User: The target here is the delta subunit of ATP synthase, from an unclassified candidate division Zixibacteria bacterium. This subunit helps hold the enzyme's catalytic head to its stator stalk. The sequence may cover only one domain.

Target: MRETRVAHRYAHALFQVAINREIVDMMASELFQLRSFAEKDGHFLQFLEAPQILREDKAKLIKTLFATRLSQPMVSFILLLIEKNRIEFLAEIAREFEELLENYRDIIKARVTTAVPVDDKFKELLRIKLERLTGKKIEVIHRIDREIIGGIVVQLNFKVIDRSVRYELESLRHDLMSLKVY

The binder is a 71-residue minibinder, and this is its starting sequence.

Binder: PAVFKFMGVYTKWKKTGDFKKFREESKKVLEEAKREGEEEDYRQILKALIQIEIEYGSDEGVIEYLELLLQ

Predicted starting complex, target first:
Amino acid sequence: MRETRVAHRYAHALFQVAINREIVDMMASELFQLRSFAEKDGHFLQFLEAPQILREDKAKLIKTLFATRLSQPMVSFILLLIEKNRIEFLAEIAREFEELLENYRDIIKARVTTAVPVDDKFKELLRIKLERLTGKKIEVIHRIDREIIGGIVVQLNFKVIDRSVRYELESLRHDLMSLKVY
Amino acid sequence: PAVFKFMGVYTKWKKTGDFKKFREESKKVLEEAKREGEEEDYRQILKALIQIEIEYGSDEGVIEYLELLLQ
């Protein structure tokens, strides 16, 4: 249980670094490779865990042998795990990272247009309501457009929920034109 | 992949202290990597062996691996 929280914290920190550096897909691919190698025949993990090998010798060999296969951030991360005696969590860290990536890709950007500024509390309540309605994670991107006169327009990918005053007035106009035909 | 086989050979050496056997097994891994077309692994293992021969081995060992790397 404590070890699971530790692996989650490493995965989360690594994931944030990957996002900030725009290397998420590369790091995911590298972690998948490392997990696979660690599980296949054990030579890699056996080397990393061997107490008879000095940490600096492990560092030298990893840098030399993986210079063309692993990115510098990944090499640095492996060395951190060796330093902290956390290398046995590598497979779980990779699994947690993949889960974070799947959740990240499942985020819908909700483009929200209002006629006037709204506060952060309103944006948060809207995000929660949209998440409940869609069953997905929502990122609210707010803008102001006085042309809607009032109310709110929400765009979820290709779907639009237009509850603006402009829309209600145009809808009423359309309904009145239909009655004239009658 | 040859680099992982080499890591196994290296770990065994550090456990046993048998440098002579390390050299023999390392050459087998190199030959297999070349035979299997694992060119990048072959080159990276050679670089590691040169460094190890400088630190623990002999001038003859360094020359042998360097000649292979420069081909």
């Amino acid at each position: 249980m404590r070890e699971t929280r530790v692996a989650h914290r490493y995965a989360h920190a690594l994931f944030q670094v990957a996002i900030n550096r725009e290397i998420v897909d590369m790091m995911a691919s590298e972690l998948f490779q490392l997990r696979s190698f660690a599980e296949k025949d054990g030579h890699f993990l056996q080397f990393l865990e061997a107490p008879q090998i000095l940490r600096e010798d492990k560092a030298k060999l990893i840098k030399t042998l993986f210079a063309t296969r692993l990115s510098q951030p990944m090499v640095s991360f492996i060395l951190l795990l060796i330093e902290k005696n956390r290398i046995e969590f590598l497979a779980e860290i990779a699994r947690e990272f993949e889960e974070l990536l799947e959740n990240y890709r499942d985020i819908i950007k909700a483009r929200v247009t209002t006629a006037v500024p709204v506060d952060d509390k309103f944006k948060e309540l809207l995000r929660i309501k949209l998440e409940r309605l869609t069953g997905k994670k929502i990122e609210v991107i707010h803008r102001i457009d006085r042309e809607i006169i009032g109310g709110i327009v929400v765009q979820l990918n290709f779907k639009v929920i237009d509850r603006s005053v402009r829309y209600e007035l145009e809808s009423l106009r359309h309904d009145l034109m239909s009655l004239k035909v009658y | 992949p040859a680099v992982f086989k080499f890591m196994g050979v290296y770990t065994k050496w550090k456990k046993t202290g048998d440098f002579k056997k390390f050299r023999e097994e390392s050459k087998k891994v190199l030959e297999e990597a070349k035979r299997e077309g694992e060119e990048e692994d072959y080159r990276q293992i050679l670089k590691a062996l040169i460094q190890i021969e400088i630190e623990y081995g002999s001038d003859e060992g360094v020359i042998e691996y360097l000649e292979l790397l420069l081909q």

What does the site look like?

Advisor: Mostly greasy, with charges around it. The target's F37, F44, F47, L61, L65 and F66 offer aromatic and aliphatic surface, I53 and Q52 sit in a loop, and D41, D57, K60 and R69 supply charge. The binder's helix 1 lays V3, F4, F6, M7 and Y10 on the greasy part. Its helix 3 adds Q44 against L65, and salt bridges from D41 to R69 and E55 to K60. Structures and binding verdicts alike are computed from models, not measured, so whether any of these designs really binds is unknown.

User: Does T11N/K15N/E40Q make the binder stick better to the target?

Advisor: In the parent sequence, T11 on helix 1 rests on the target's Q46, K15 just grazes Q52, and E40 on helix 3 sits against T68. The prediction is no: the mutant binds worse, so the parent sequence stays. The model gives no reliable placement for the new side chains, so the contacts can't explain the drop.

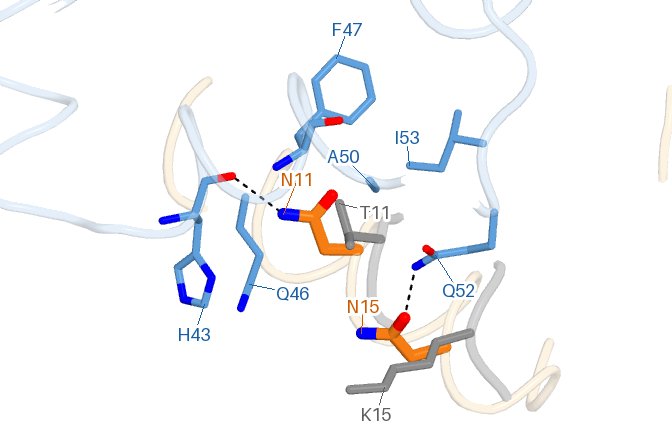
Binder edits T11N and K15N near the target's Q46, F47 and Q52, with the old side chain in gray, the new one in orange and the target's residues in blue. Each close-up shows one of several predicted models, with close polar atoms joined by dashes; the description keeps to bonds found in a majority of the models.

User: What verdict would you give K15N/A48M?

Advisor: K15 has only that light touch on Q52. A48, on helix 3, lightly meets the target's L61, T64 and L65. Unfavourable: predicted binding goes down, and the parent sequence is kept. Again the pose is too uncertain to read new contacts. One possible reason is size, since methionine is much bulkier than the alanine it replaces, but K15N changes too.

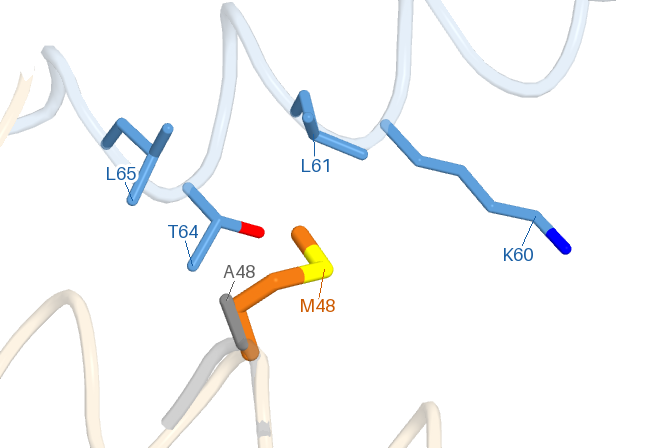
Binder edit A48M beside the target's K60, L61, T64 and L65.

User: Which direction does the affinity move with V3D/K14S/E55Q?

Advisor: V3 covers the target's L65 and F66, K14 leans on I53, and E55 holds its salt bridge with K60. Nowhere, by prediction; affinity stays about put and the parent sequence stands. D3 keeps L65, loses F66 and gains a salt bridge with R69. S14 hydrogen-bonds to Q52 and still touches I53, while Q55 only brushes D57 and K60. Perhaps the charge pair gained at R69 offsets the one lost at K60.

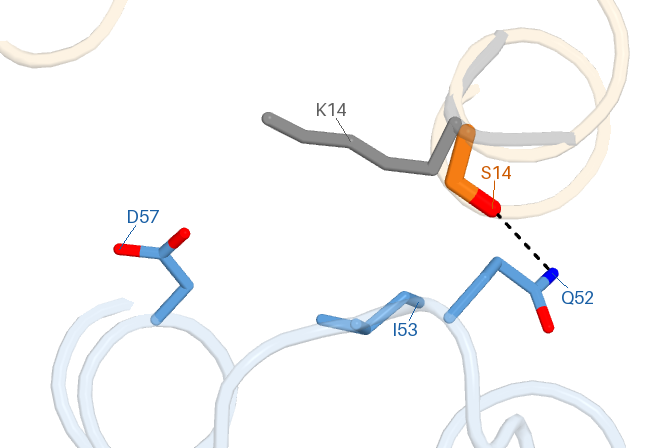
Binder edit K14S beside the target's Q52, I53 and D57.

User: Real talk, is V3I/V62I bad news for binding?

Advisor: V3 is the one on L65 and F66; V62, on helix 4, has no steady contact with the target. No, it's neutral news: predicted binding is about the same, and the parent sequence carries on. I3 keeps F66 but trades L65 for R69, and the binder's Q44 gains a hydrogen bond to the backbone of T64. Isoleucine is only slightly larger than valine and just as greasy, which may be why little changes.

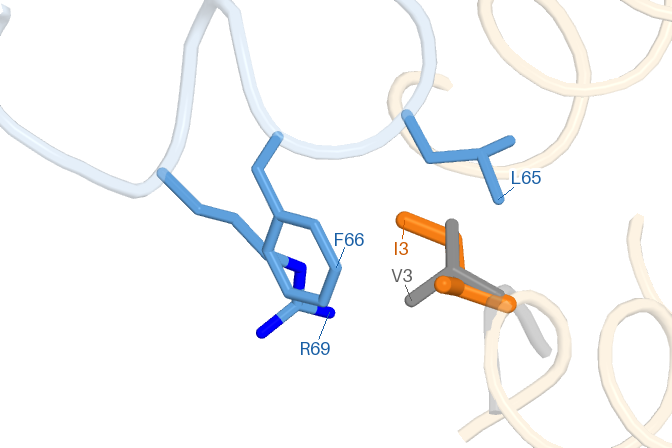
Binder edit V3I beside the target's L65, F66 and R69.

User: Does K5Y/Q44H/A48Y hurt the binder's binding?

Advisor: K5 hardly reaches the target's H43, Q44 lies on L65, and A48 lightly meets L61, T64 and L65. Yes, it is predicted to hurt binding badly, so the parent sequence is unchanged. No trustworthy pose emerges for the new residues. A large tyrosine in place of the small A48 may crowd the helix against the target, though three edits came together.

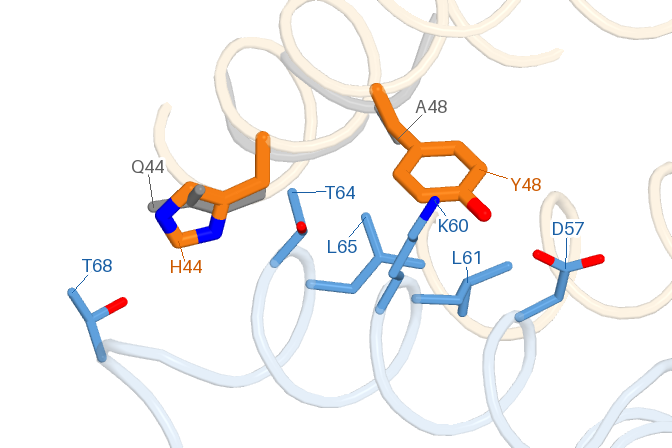
Binder edits Q44H and A48Y near the target's L61, T64, L65 and T68.

User: Does F6Y/A48Y make it stick better?

Advisor: F6 sits on the target's L65, close to where A48 makes its light contacts. No, binding is predicted to be much worse, and the parent sequence remains. The new contacts can't be read with confidence. Bulk at 48 is again a plausible cause, but F6Y also puts a polar hydroxyl near a greasy residue, and nothing separates the two.

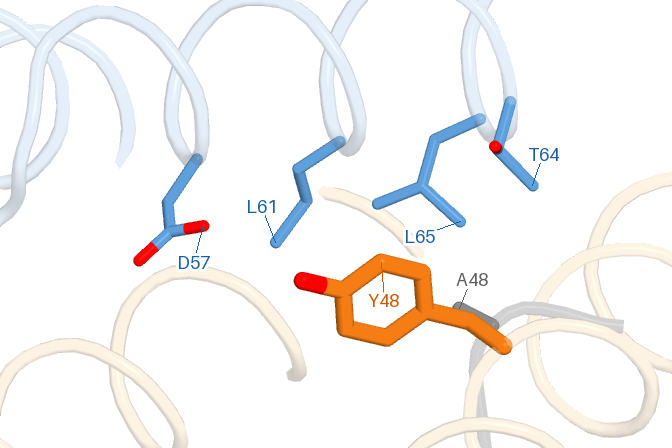
Binder edit A48Y beside the target's D57, L61, T64 and L65.

User: What verdict would you give P1M/L70N?

Advisor: P1, in the loop before helix 1, rests on the target's F37. L70, on helix 4, has no steady contact. Favourable: predicted binding goes up by a large margin, and this mutant becomes the parent sequence. M1 now lies on R69, K14 forms a salt bridge with D57, and Q44 hydrogen-bonds to the backbone of T64. Methionine's longer side chain may help it reach R69, but L70N isn't tested apart.

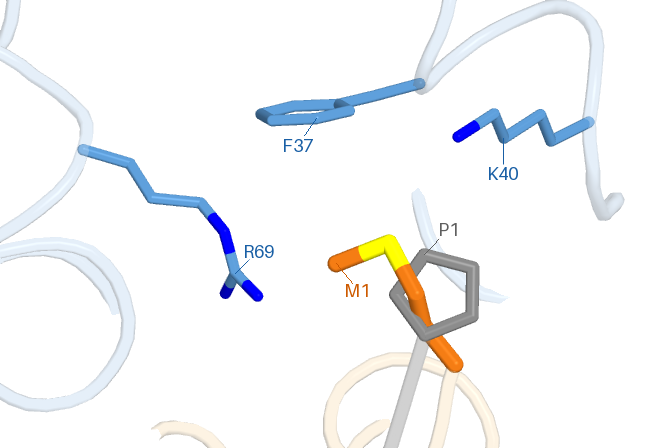
Binder edit P1M beside the target's F37, K40 and R69.

User: From that new parent, which direction does the affinity move with M7L/E24K/Q51E?

Advisor: M7 is surrounded by the target's F44, F47, L65 and F66. E24, on helix 2, touches nothing, and Q51 hydrogen-bonds to T64. Downward, and far, by prediction; the parent with M1 and N70 is kept. L7 keeps all four contacts and V3 regains L65, but E51 hardly meets T64 and K14 loses its salt bridge with D57. Those lost polar contacts may contribute, though the edits aren't separated.

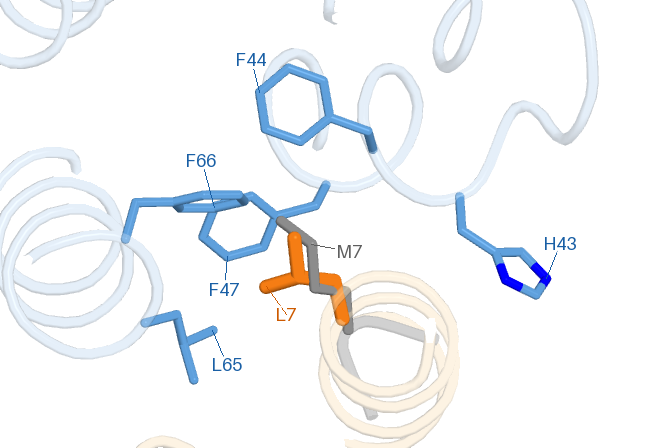
Binder edit M7L beside the target's H43, F44, F47, L65 and F66.

User: Is F4I/K15I bad news for binding?

Advisor: F4 touches the target's F37, D41, F44 and F66, while K15 still only grazes Q52. No, good news: predicted binding rises, and the pair is carried forward. I4 keeps F37, D41 and F44 but gives up F66. I15 now sits firmly on Q52, and V3 regains L65. Trading a charged side chain for a greasy one at 15 may improve the fit there, though F4I could matter as much.

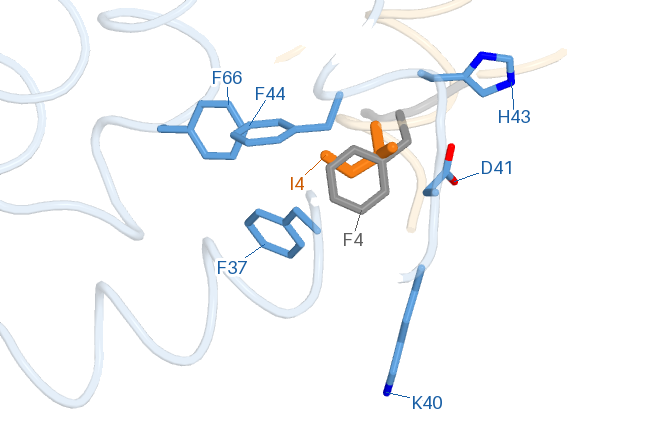
Binder edit F4I beside the target's F37, D41, F44 and F66.

User: Does K28R/I54K/E64K hurt the binding?

Advisor: None of the three, on helices 2, 3 and 4, has a steady contact with the target. No, it is predicted to help, and this mutant is the new parent sequence. The new side chains don't touch the target either, and two contacts disappear: K14 with D57, and a hydrogen bond from E40 to T68. The contacts don't explain the gain.

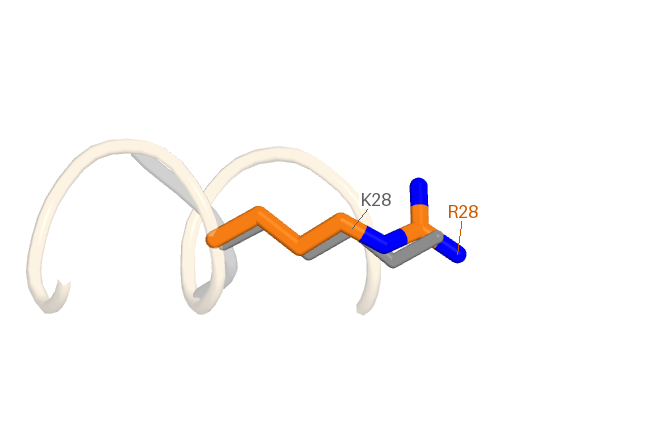
Binder edit K28R, with no target residue close enough to be drawn.

User: Does V3R/Y10R/I45K make the binder stick better?

Advisor: V3 covers the target's L65 and F66, Y10 lies against F47, I53 and L61, and I45 just touches L65. No, binding is predicted to be much worse, and the parent sequence holds. The pose is unreliable, so new contacts are unknown. Three positive charges replacing side chains that face mainly greasy residues is a likely reason, without showing which matters most.

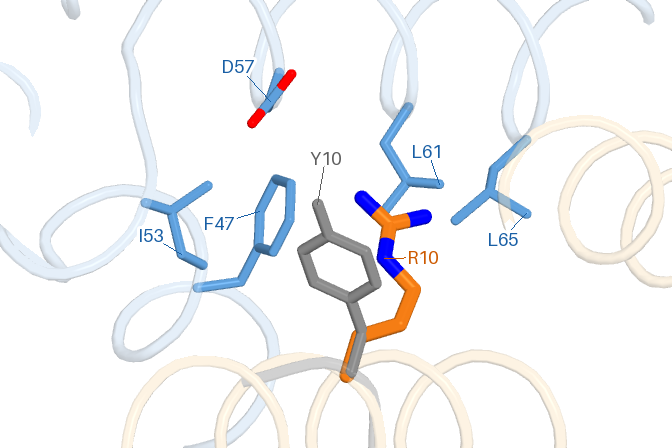
Binder edit Y10R, laid onto the earlier design's pose, near the target's F47, I53 and L61.

User: What verdict for I4F/M7I?

Advisor: I4 now meets the target's F37, D41, F44 and F66; M7 has its four greasy neighbours. Unfavourable: predicted binding goes down, so I4 and M7 stay. F4 and I7 touch the same residues as before, and K14 regains its salt bridge with D57. However, T11 loses F47, and Q44 loses its hydrogen bond to the T64 backbone. That lost polar contact may be part of it, but the contacts offer no full explanation.

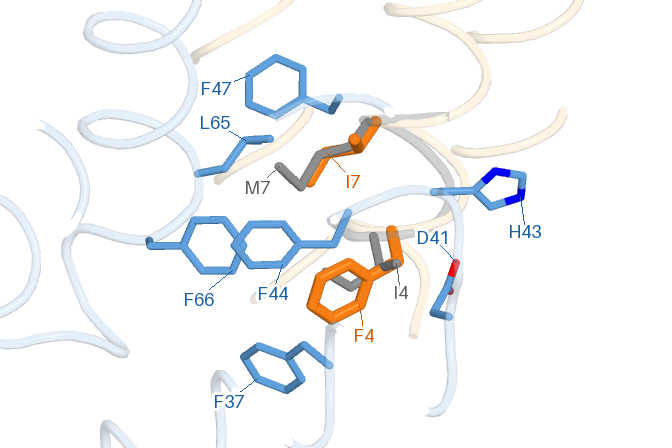
Binder edits I4F and M7I among the target's F37, F44, F47, L65 and F66.

User: Which way does affinity go with V3Y/I4H/G8L?

Advisor: V3 and I4 cover the greasy patch from L65 and F66 across to F37 and F44, and G8 passes close to the target's H43. Downward, steeply, by prediction; the parent sequence is retained. No dependable pose comes out. The added bulk at 3 and 8 may be hard to fit, and I4H brings in a more polar side chain, but the three can't be told apart.

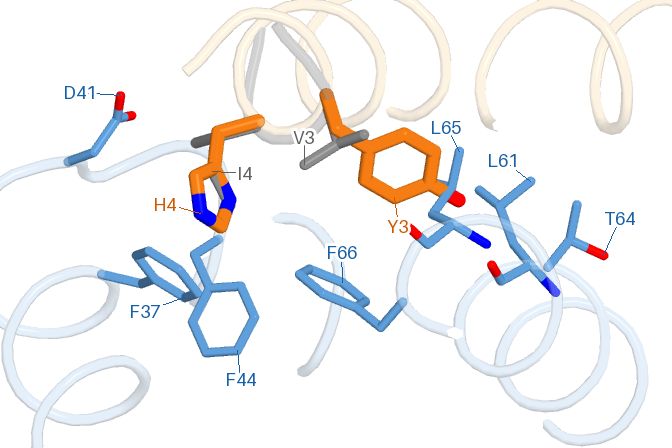
Binder edits V3Y and I4H, laid onto the earlier design's pose, near the target's F37, F44, L65 and F66.

User: Is D41P/Q44R bad news?

Advisor: The binder's D41 pairs with the target's R69, and Q44 hydrogen-bonds to the T64 backbone while lying on L65. Yes, predicted binding suffers, and the parent sequence stays. R44 keeps both contacts and adds A67, and E40 gains a hydrogen bond to T68. But P41 touches nothing, and I4 loses F66. Losing the charge pair with R69 is the likeliest reason.

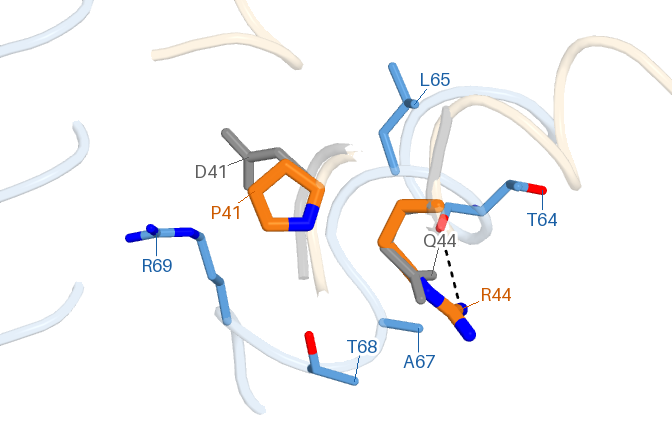
Binder edits D41P and Q44R near the target's T64, L65, A67 and R69.

User: Does I4T/E40R/D41E hurt binding?

Advisor: I4 holds its greasy cluster, E40 only brushes the target's T68, and D41 pairs with R69. Yes, it is predicted to hurt binding, and the parent sequence is kept. T4 keeps F37 and hydrogen-bonds to the target's D41, but loses F44 and F66. E41 still pairs with R69, while R40 brings a like charge close to it. M1 loses R69, and Q44 loses the T64 backbone. Less greasy cover and that repulsion may both contribute.

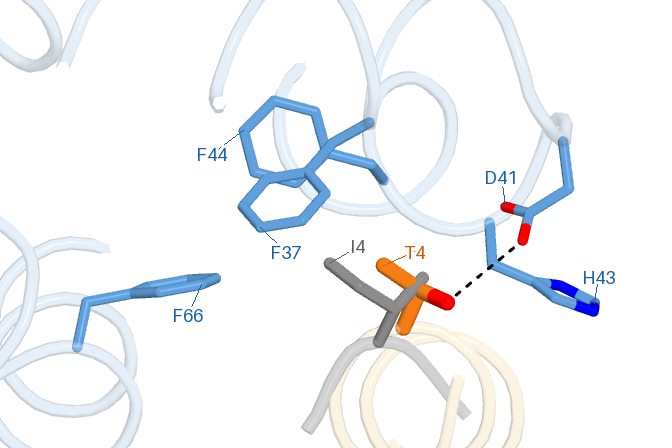
Binder edit I4T beside the target's F37, D41, F44 and F66.

User: So which design comes out on top?

Advisor: The parent sequence that gained K28R/I54K/E64K, which also carries P1M/L70N and F4I/K15I. It is predicted to bind far better than the start.

Best design: MAVIKFMGVYTKWKITGDFKKFREESKRVLEEAKREGEEEDYRQILKALIQIEKEYGSDEGVIKYLELLNQ

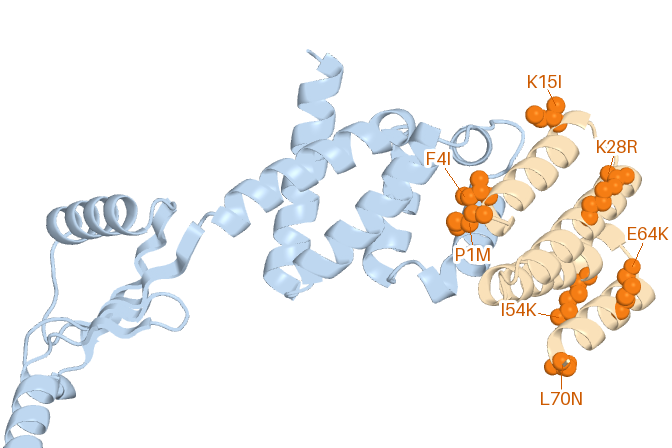
The whole final complex, with the target in pale blue, the binder in pale orange and the changed side chains as orange spheres.

User: What does this target want from a binder?

Advisor: The predictions favor a greasy helix 1 over the target's F37, F44, F47, L65 and F66. Position 3 suits a modest aliphatic: V and I score alike, D was tolerated in a group that paired it with R69, and R and Y appear only in groups that fall far. At 4, I is in the best design, while T and H sit in losing groups. Keep M7, F6 and the aromatic Y10; every group changing them drops. M at 1 and I at 15 came in with gains, and N at 15 was in two losing groups.

On helix 3, favor an acid at 41 for R69, and Q at 44 and 51 for polar contacts with T64. Keep 48 small, since M and Y there both came with losses. Avoid positive charge near R69 or in the greasy patch. Most edits arrived in groups, so these are leanings, not proofs. The gain from 28, 54 and 64 also shows that residues away from the interface can matter in the predictions, for reasons the contacts don't reveal.